Design review of a nanobody against a BolA family protein

The target is a BolA family protein from an unclassified Polynucleobacter.

Target sequence: MDTSNSTSRNGRIDKYEVALKQALPIDSLKIEDESHLHAGHVGAQGGAGHYRIFIKTPAFNGLTRVQQHRLVYDALSAWMPDEIHALAIVIQ

Starting nanobody, numbered sequentially along the chain: QVQLVESGGGLVQPGGRLRLSCAASGFTSSIEYFQWYRQSPGTERELVAAIDVGSGRTDYGDSVKGRFTISRDNAKTTVYLEMNSLKPEDTATYYCSAKEGEWLYWGRGTQVTVSS

All structures and binding effects described here are computed predictions, and none is an experimental measurement.

Trial 1 combines E102I, L104H and Y105N in the binder's CDR3. Carrying them, the binder is predicted to be greatly impaired relative to the starting sequence. Originally, E102 forms a salt bridge with target R52, L104 rests on target Y73 and pairs backbones with target L87, and Y105 lies against target H50, H85 and A86. The variant cannot be placed reliably, so its contacts are unknown.

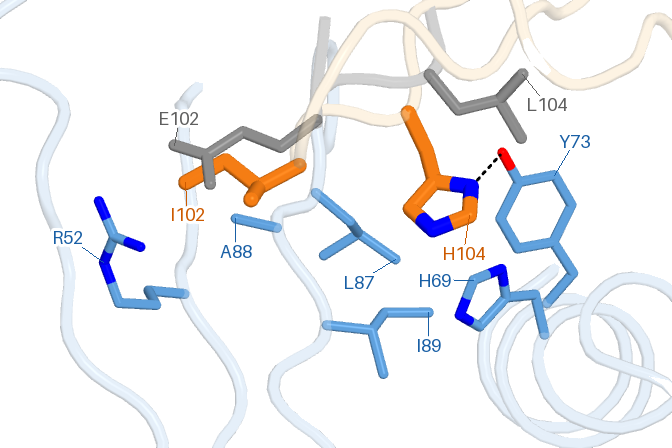
L104H and E102I near target R52, Y73 and L87, with old side chains gray, new ones orange and target residues blue. These views use one predicted model apiece and draw its polar contacts as dashes; the text goes by what most predictions agree on, which may be fewer bonds.

Trial 2 tests Y105N alone, which in silico should lower affinity. The binding pose is again uncertain, but a short, polar asparagine probably cannot cover the surface that tyrosine covers on target H50, H85 and A86. The starting nanobody remains the parent sequence.

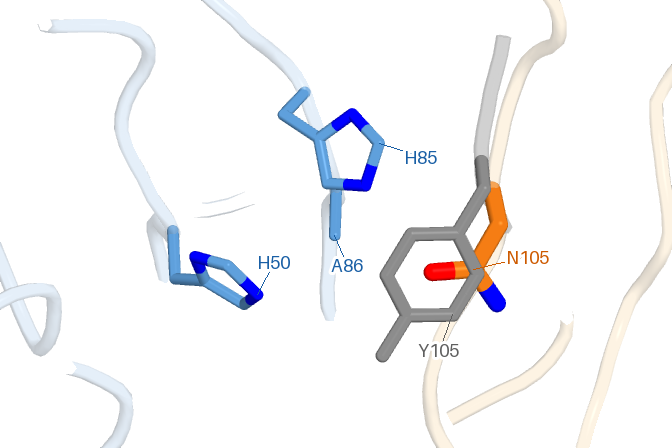
Y105N beside target H50, H85 and A86.

The short version for trial 3, L104I with Y105R: likely no change in predicted binding. I104 keeps the backbone bond to target L87 and reaches target H69 and I89 as well as Y73. R105 leaves target H85, but stays on target A86 and hydrogen bonds to target H50. Gains and losses may cancel, and neither mutation is kept.

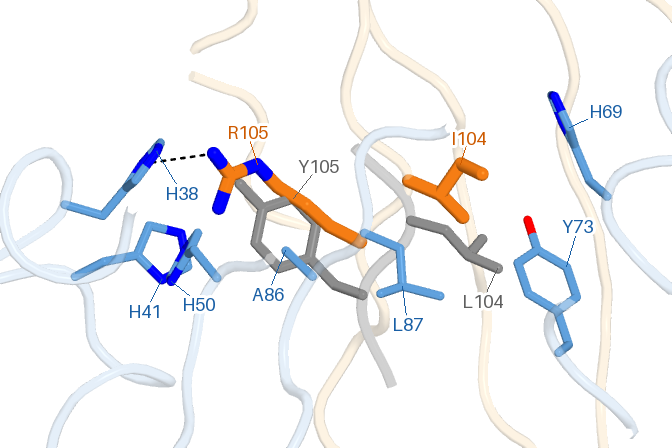
L104I and Y105R with target H50, H69, Y73 and A86.

Trial 4, Q35E in CDR1 with K99F in CDR3, is predicted to be affinity-enhancing. Neither original residue holds a steady contact. Now F99 lies against R65 and H69 of the target helix, and E35 grazes target V66 and Y73. An aromatic ring and less positive charge plausibly suit this arginine-bearing helix, though the two contributions cannot be separated. Both mutations enter the parent sequence.

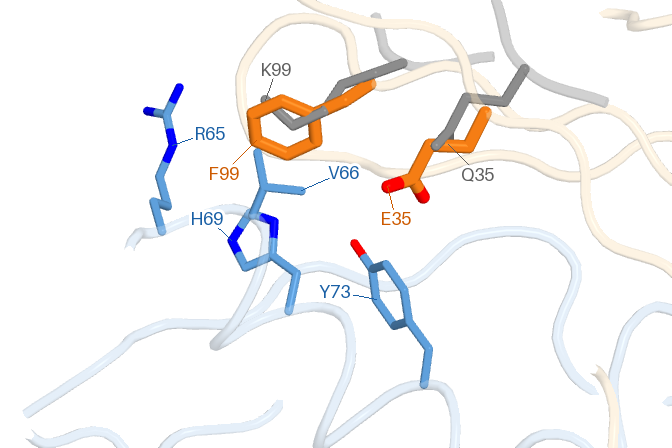
Q35E and K99F with target R65, V66, H69 and Y73.

Carrying E32L and Y33F in CDR1, the trial 5 binder is modelled as weaker than the parent sequence. Leucine gives up the salt bridge from E32 to target R65. F33 still sits on target V66 but lacks the hydroxyl for the hydrogen bond to target H69. Either polar loss could explain the decline.

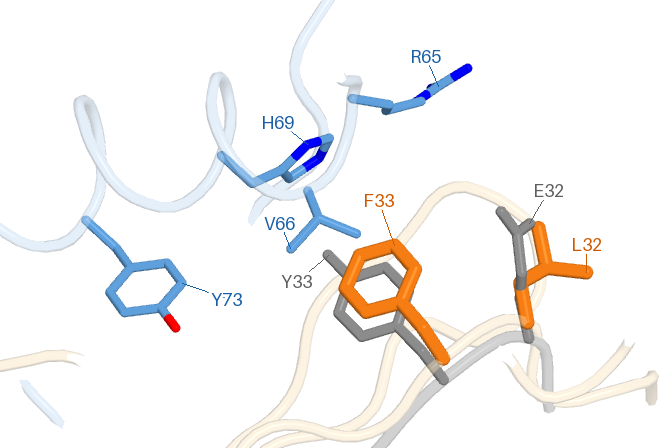
Y33F and E32L near target R65, V66 and H69.

Trial 6 pairs E35Q with Y105L, which in silico should reduce affinity. Q35 grazes only target V66, and L105 keeps target A86 but loses target H85, suggesting that leucine covers this patch less well than tyrosine. New hydrogen bonds from binder Q1 to target H50 and binder R45 to target Y73 do not compensate.

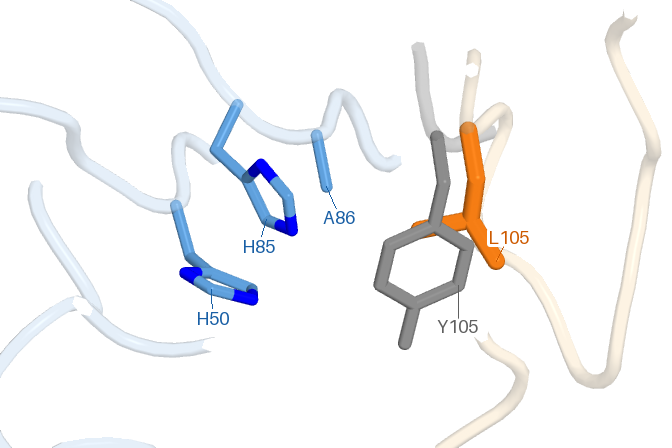
Y105L beside target H50, H85 and A86.

For trial 7, with Y33E, E35Q and F99L, the prediction in short is worse binding. E33 stays on target V66 without the hydrogen bond to target H69, L99 keeps target H69 but loses R65, and Q35 no longer brushes target Y73. Removing the aromatic rings seems to thin the contact with the helix.

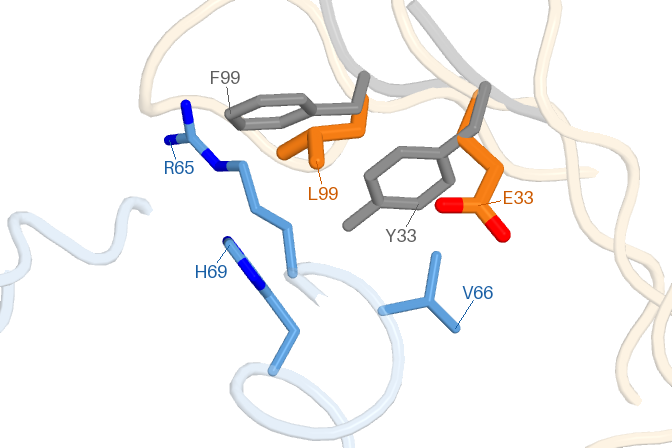
Y33E and F99L near target R65, V66 and H69, with the old binder laid onto the new pose.

Trial 8, D52Y in CDR2, is computed to be affinity-enhancing. The aspartate has no steady partner, whereas the tyrosine lightly touches target V66 and R70. The longer aromatic side chain probably extends the interface along the helix, although such faint contact is only a partial explanation. D52Y joins the parent sequence.

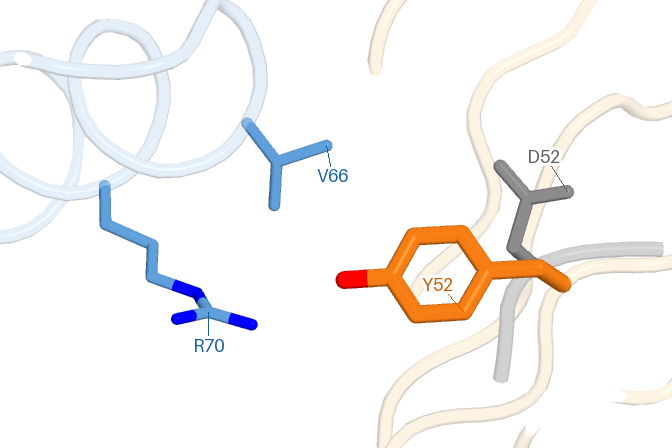
D52Y beside target V66 and R70.

Carrying Y33R, R57G and L104T, the trial 9 binder is predicted to bind less well than the parent sequence. R33 retains target V66 but loses the hydrogen bond to target H69. T104 trades packing against target H69 for a hydrogen bond to target Y73. Binder position 57 has no steady contact in either form, while binder R108 lets go of target P81 and D82.

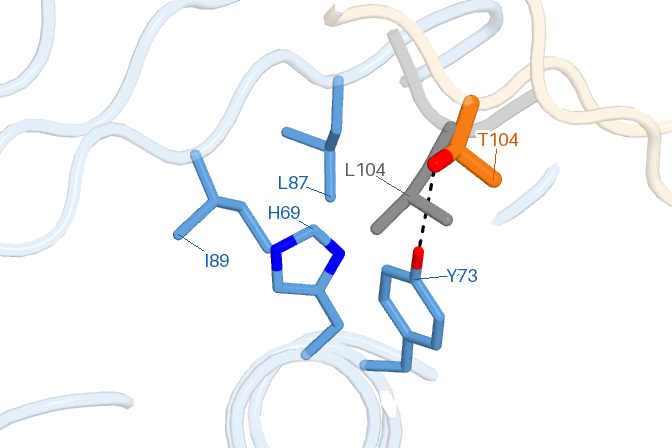
L104T among target H69, Y73, L87 and I89.

Trial 10 combines Y33R, G54S and L104T, which in silico should lower affinity sharply. R33 only skims target V66, T104 hydrogen bonds to target Y73 without packing against it, and S54 in CDR2 finds no steady partner. Binder E32 loses its salt bridge to target R65, and binder E35 and Y37 lose hydrogen bonds to target Y73, suggesting a wider loosening along the helix.

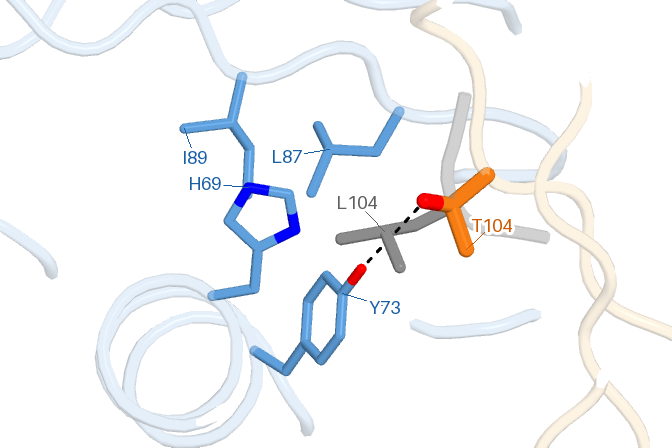
L104T with target H69, Y73, L87 and I89.

The short version for trial 11, Y33R with L104T: binding is expected to worsen. R33 again skims target V66, and T104 bonds to target Y73 while binder E35 and Y37 cease to. The decline is milder than in trial 10, which implies that G54S adds a cost there, though no direct contact accounts for it.

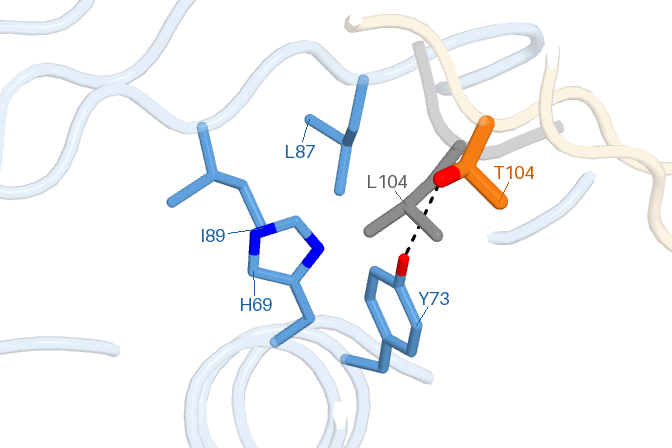
L104T near target H69, Y73, L87 and I89.

Trial 12, with A50I, W103I and Y105G, is predicted to be strongly affinity-lowering. W103 in CDR3 nestles among target E34, H38, H50, Y51, A86, L87 and A88, whereas isoleucine reaches only target H50. G105 scarcely meets target H85 and A86, and binder I50 exchanges a faint touch on target R70 for packing against target V66. Lost aromatic bulk is the likeliest cause, but no mutation is isolated.

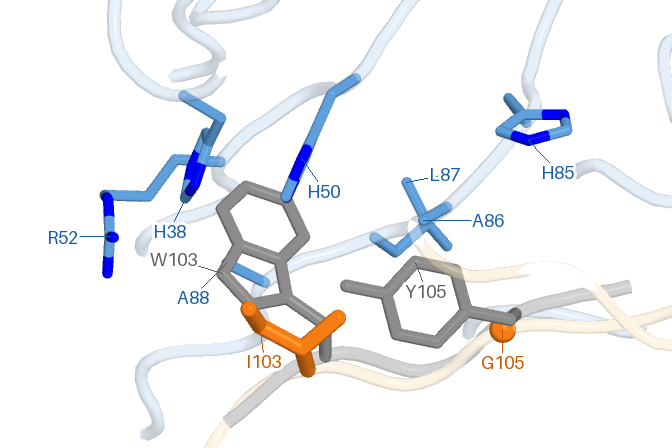
W103I and Y105G with target H38, H50 and H85 through A88.

Carrying Y33R and R57G, the trial 13 binder is impaired in modelled binding relative to the parent sequence. G57 makes no steady contact, and R33 keeps target V66 but not H69. The links from binder E32 to target R65, and from binder E35 and Y37 to target Y73, also break. Every Y33R variant fares worse, with or without L104T, perhaps because a positive charge sits poorly near target R65 and R70.

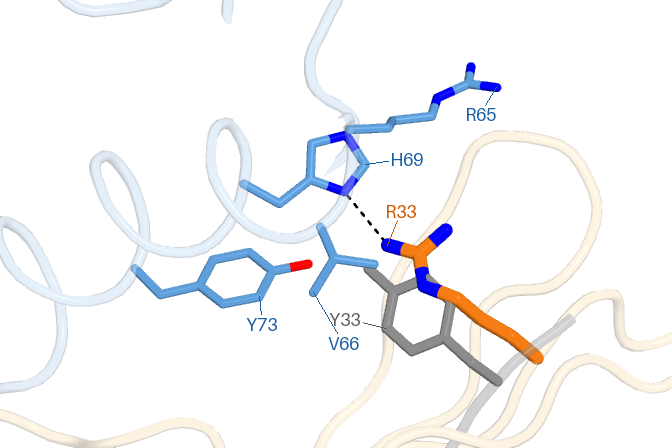
Y33R near target R65, V66, H69 and Y73.

Trial 14 combines G56D, E100G and L104T, which in silico should raise affinity greatly. T104 leaves target H69 and adds a hydrogen bond to target Y73, keeping its packing there and its backbone bond to target L87. Binder Y33 now bonds to target Y73 in place of binder E35 and Y37, and binder Y52 settles on target V66 and bonds to target R70. Neither D56 nor G100 has a steady contact, so any contribution is presumably through charge or loop shape. Since L104T also appears in weaker variants, the credit belongs to the set, and all three enter the parent sequence.

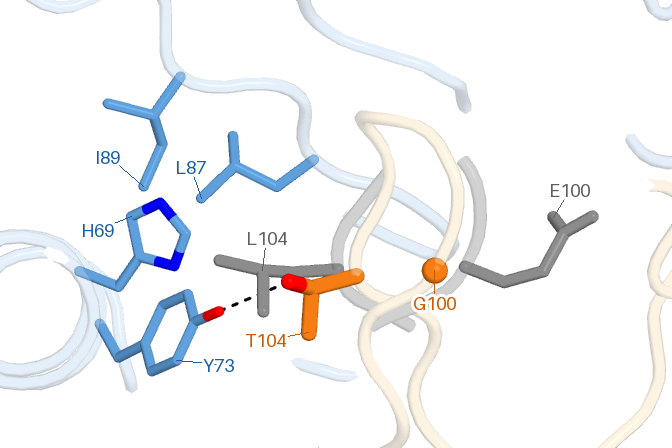
L104T and E100G with target H69, Y73, L87 and I89.

For trial 15, with E32D, T104S and Y105S, the prediction in short is much worse binding. D32 keeps the charge but loses the salt bridge to target R65, probably for lack of reach. S104 leaves target Y73 to bond with target H69, and S105 replaces ring packing on target H85 with a bond to its backbone. Binder Y33 also turns from target H69 and Y73 toward R70.

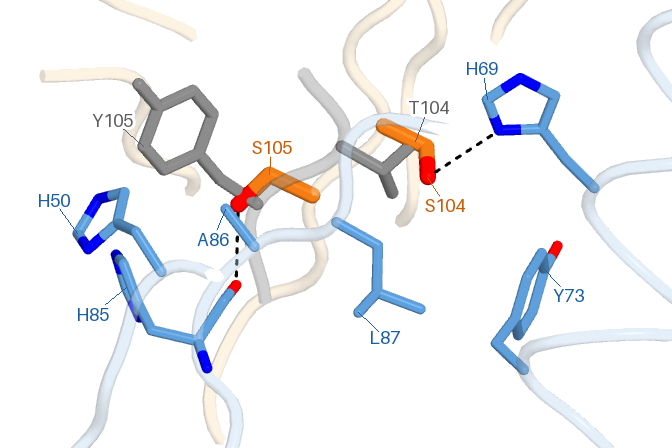
T104S and Y105S with target H69, Y73, H85 and A86.

Trial 16, with E35Q, F99G and T104F, is computed to be strongly affinity-lowering. Q35 loses the salt bridge that E35 now makes with target R70, and glycine removes the ring lying on target R65 and H69. F104 packs broadly against target H69, Y73, L87 and I89, but cannot supply threonine's side-chain hydrogen bond. Bonds from binder Y33 to target Y73 and binder Y52 to target R70 vanish too, and the added packing apparently falls short of these losses.

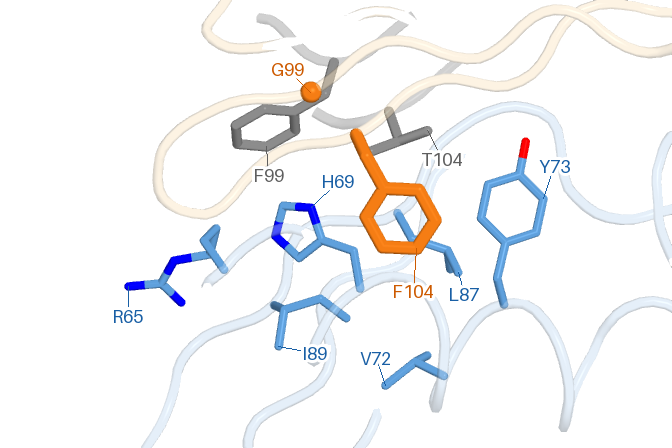
T104F and F99G with target R65, H69, Y73, L87 and I89.

The best design is that of trial 14, which carries Q35E, D52Y, G56D, K99F, E100G and L104T. It has a confidently modelled interface and is predicted to bind far better than the start.

Final sequence: QVQLVESGGGLVQPGGRLRLSCAASGFTSSIEYFEWYRQSPGTERELVAAIYVGSDRTDYGDSVKGRFTISRDNAKTTVYLEMNSLKPEDTATYYCSAFGGEWTYWGRGTQVTVSS

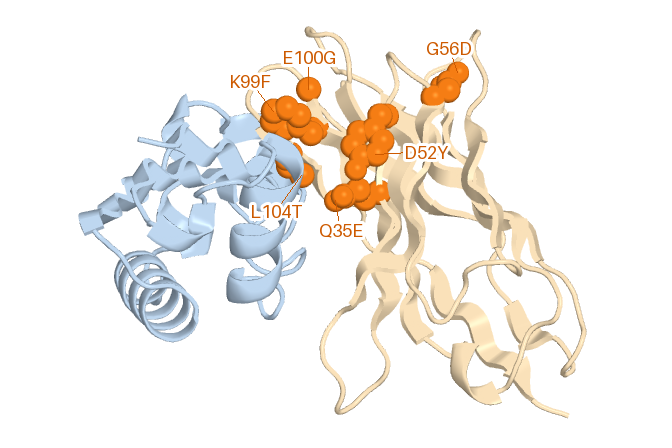
The final complex, with the target pale blue, the binder pale orange and side chains that differ from the start as orange spheres.

The predictions favor a binder that engages both the target's strands and its helix. On the strands, they favor a large aromatic at binder 103, an acid at 102 facing target R52, and backbone pairing from binder 104 and 106 to target L87 and H85. Tyrosine suits binder 105, where arginine is tolerated alongside L104I. Threonine at binder 104 offers target Y73 both packing and a hydrogen bond, though it appears in an improved design only with G56D and E100G.

Along the helix, the predictions favor glutamates at binder 32 and 35 for target R65 and R70, tyrosines at binder 33 and 52 that cover target V66 while making hydrogen bonds, and phenylalanine at binder 99 against target R65 and H69. They disfavor arginine at binder 33, shortening or neutralizing those glutamates, and shrinking the aromatics at binder 99, 103 and 105. Only D52Y and Y105N are tested alone, so the other preferences are inferred from combinations and modelled contacts.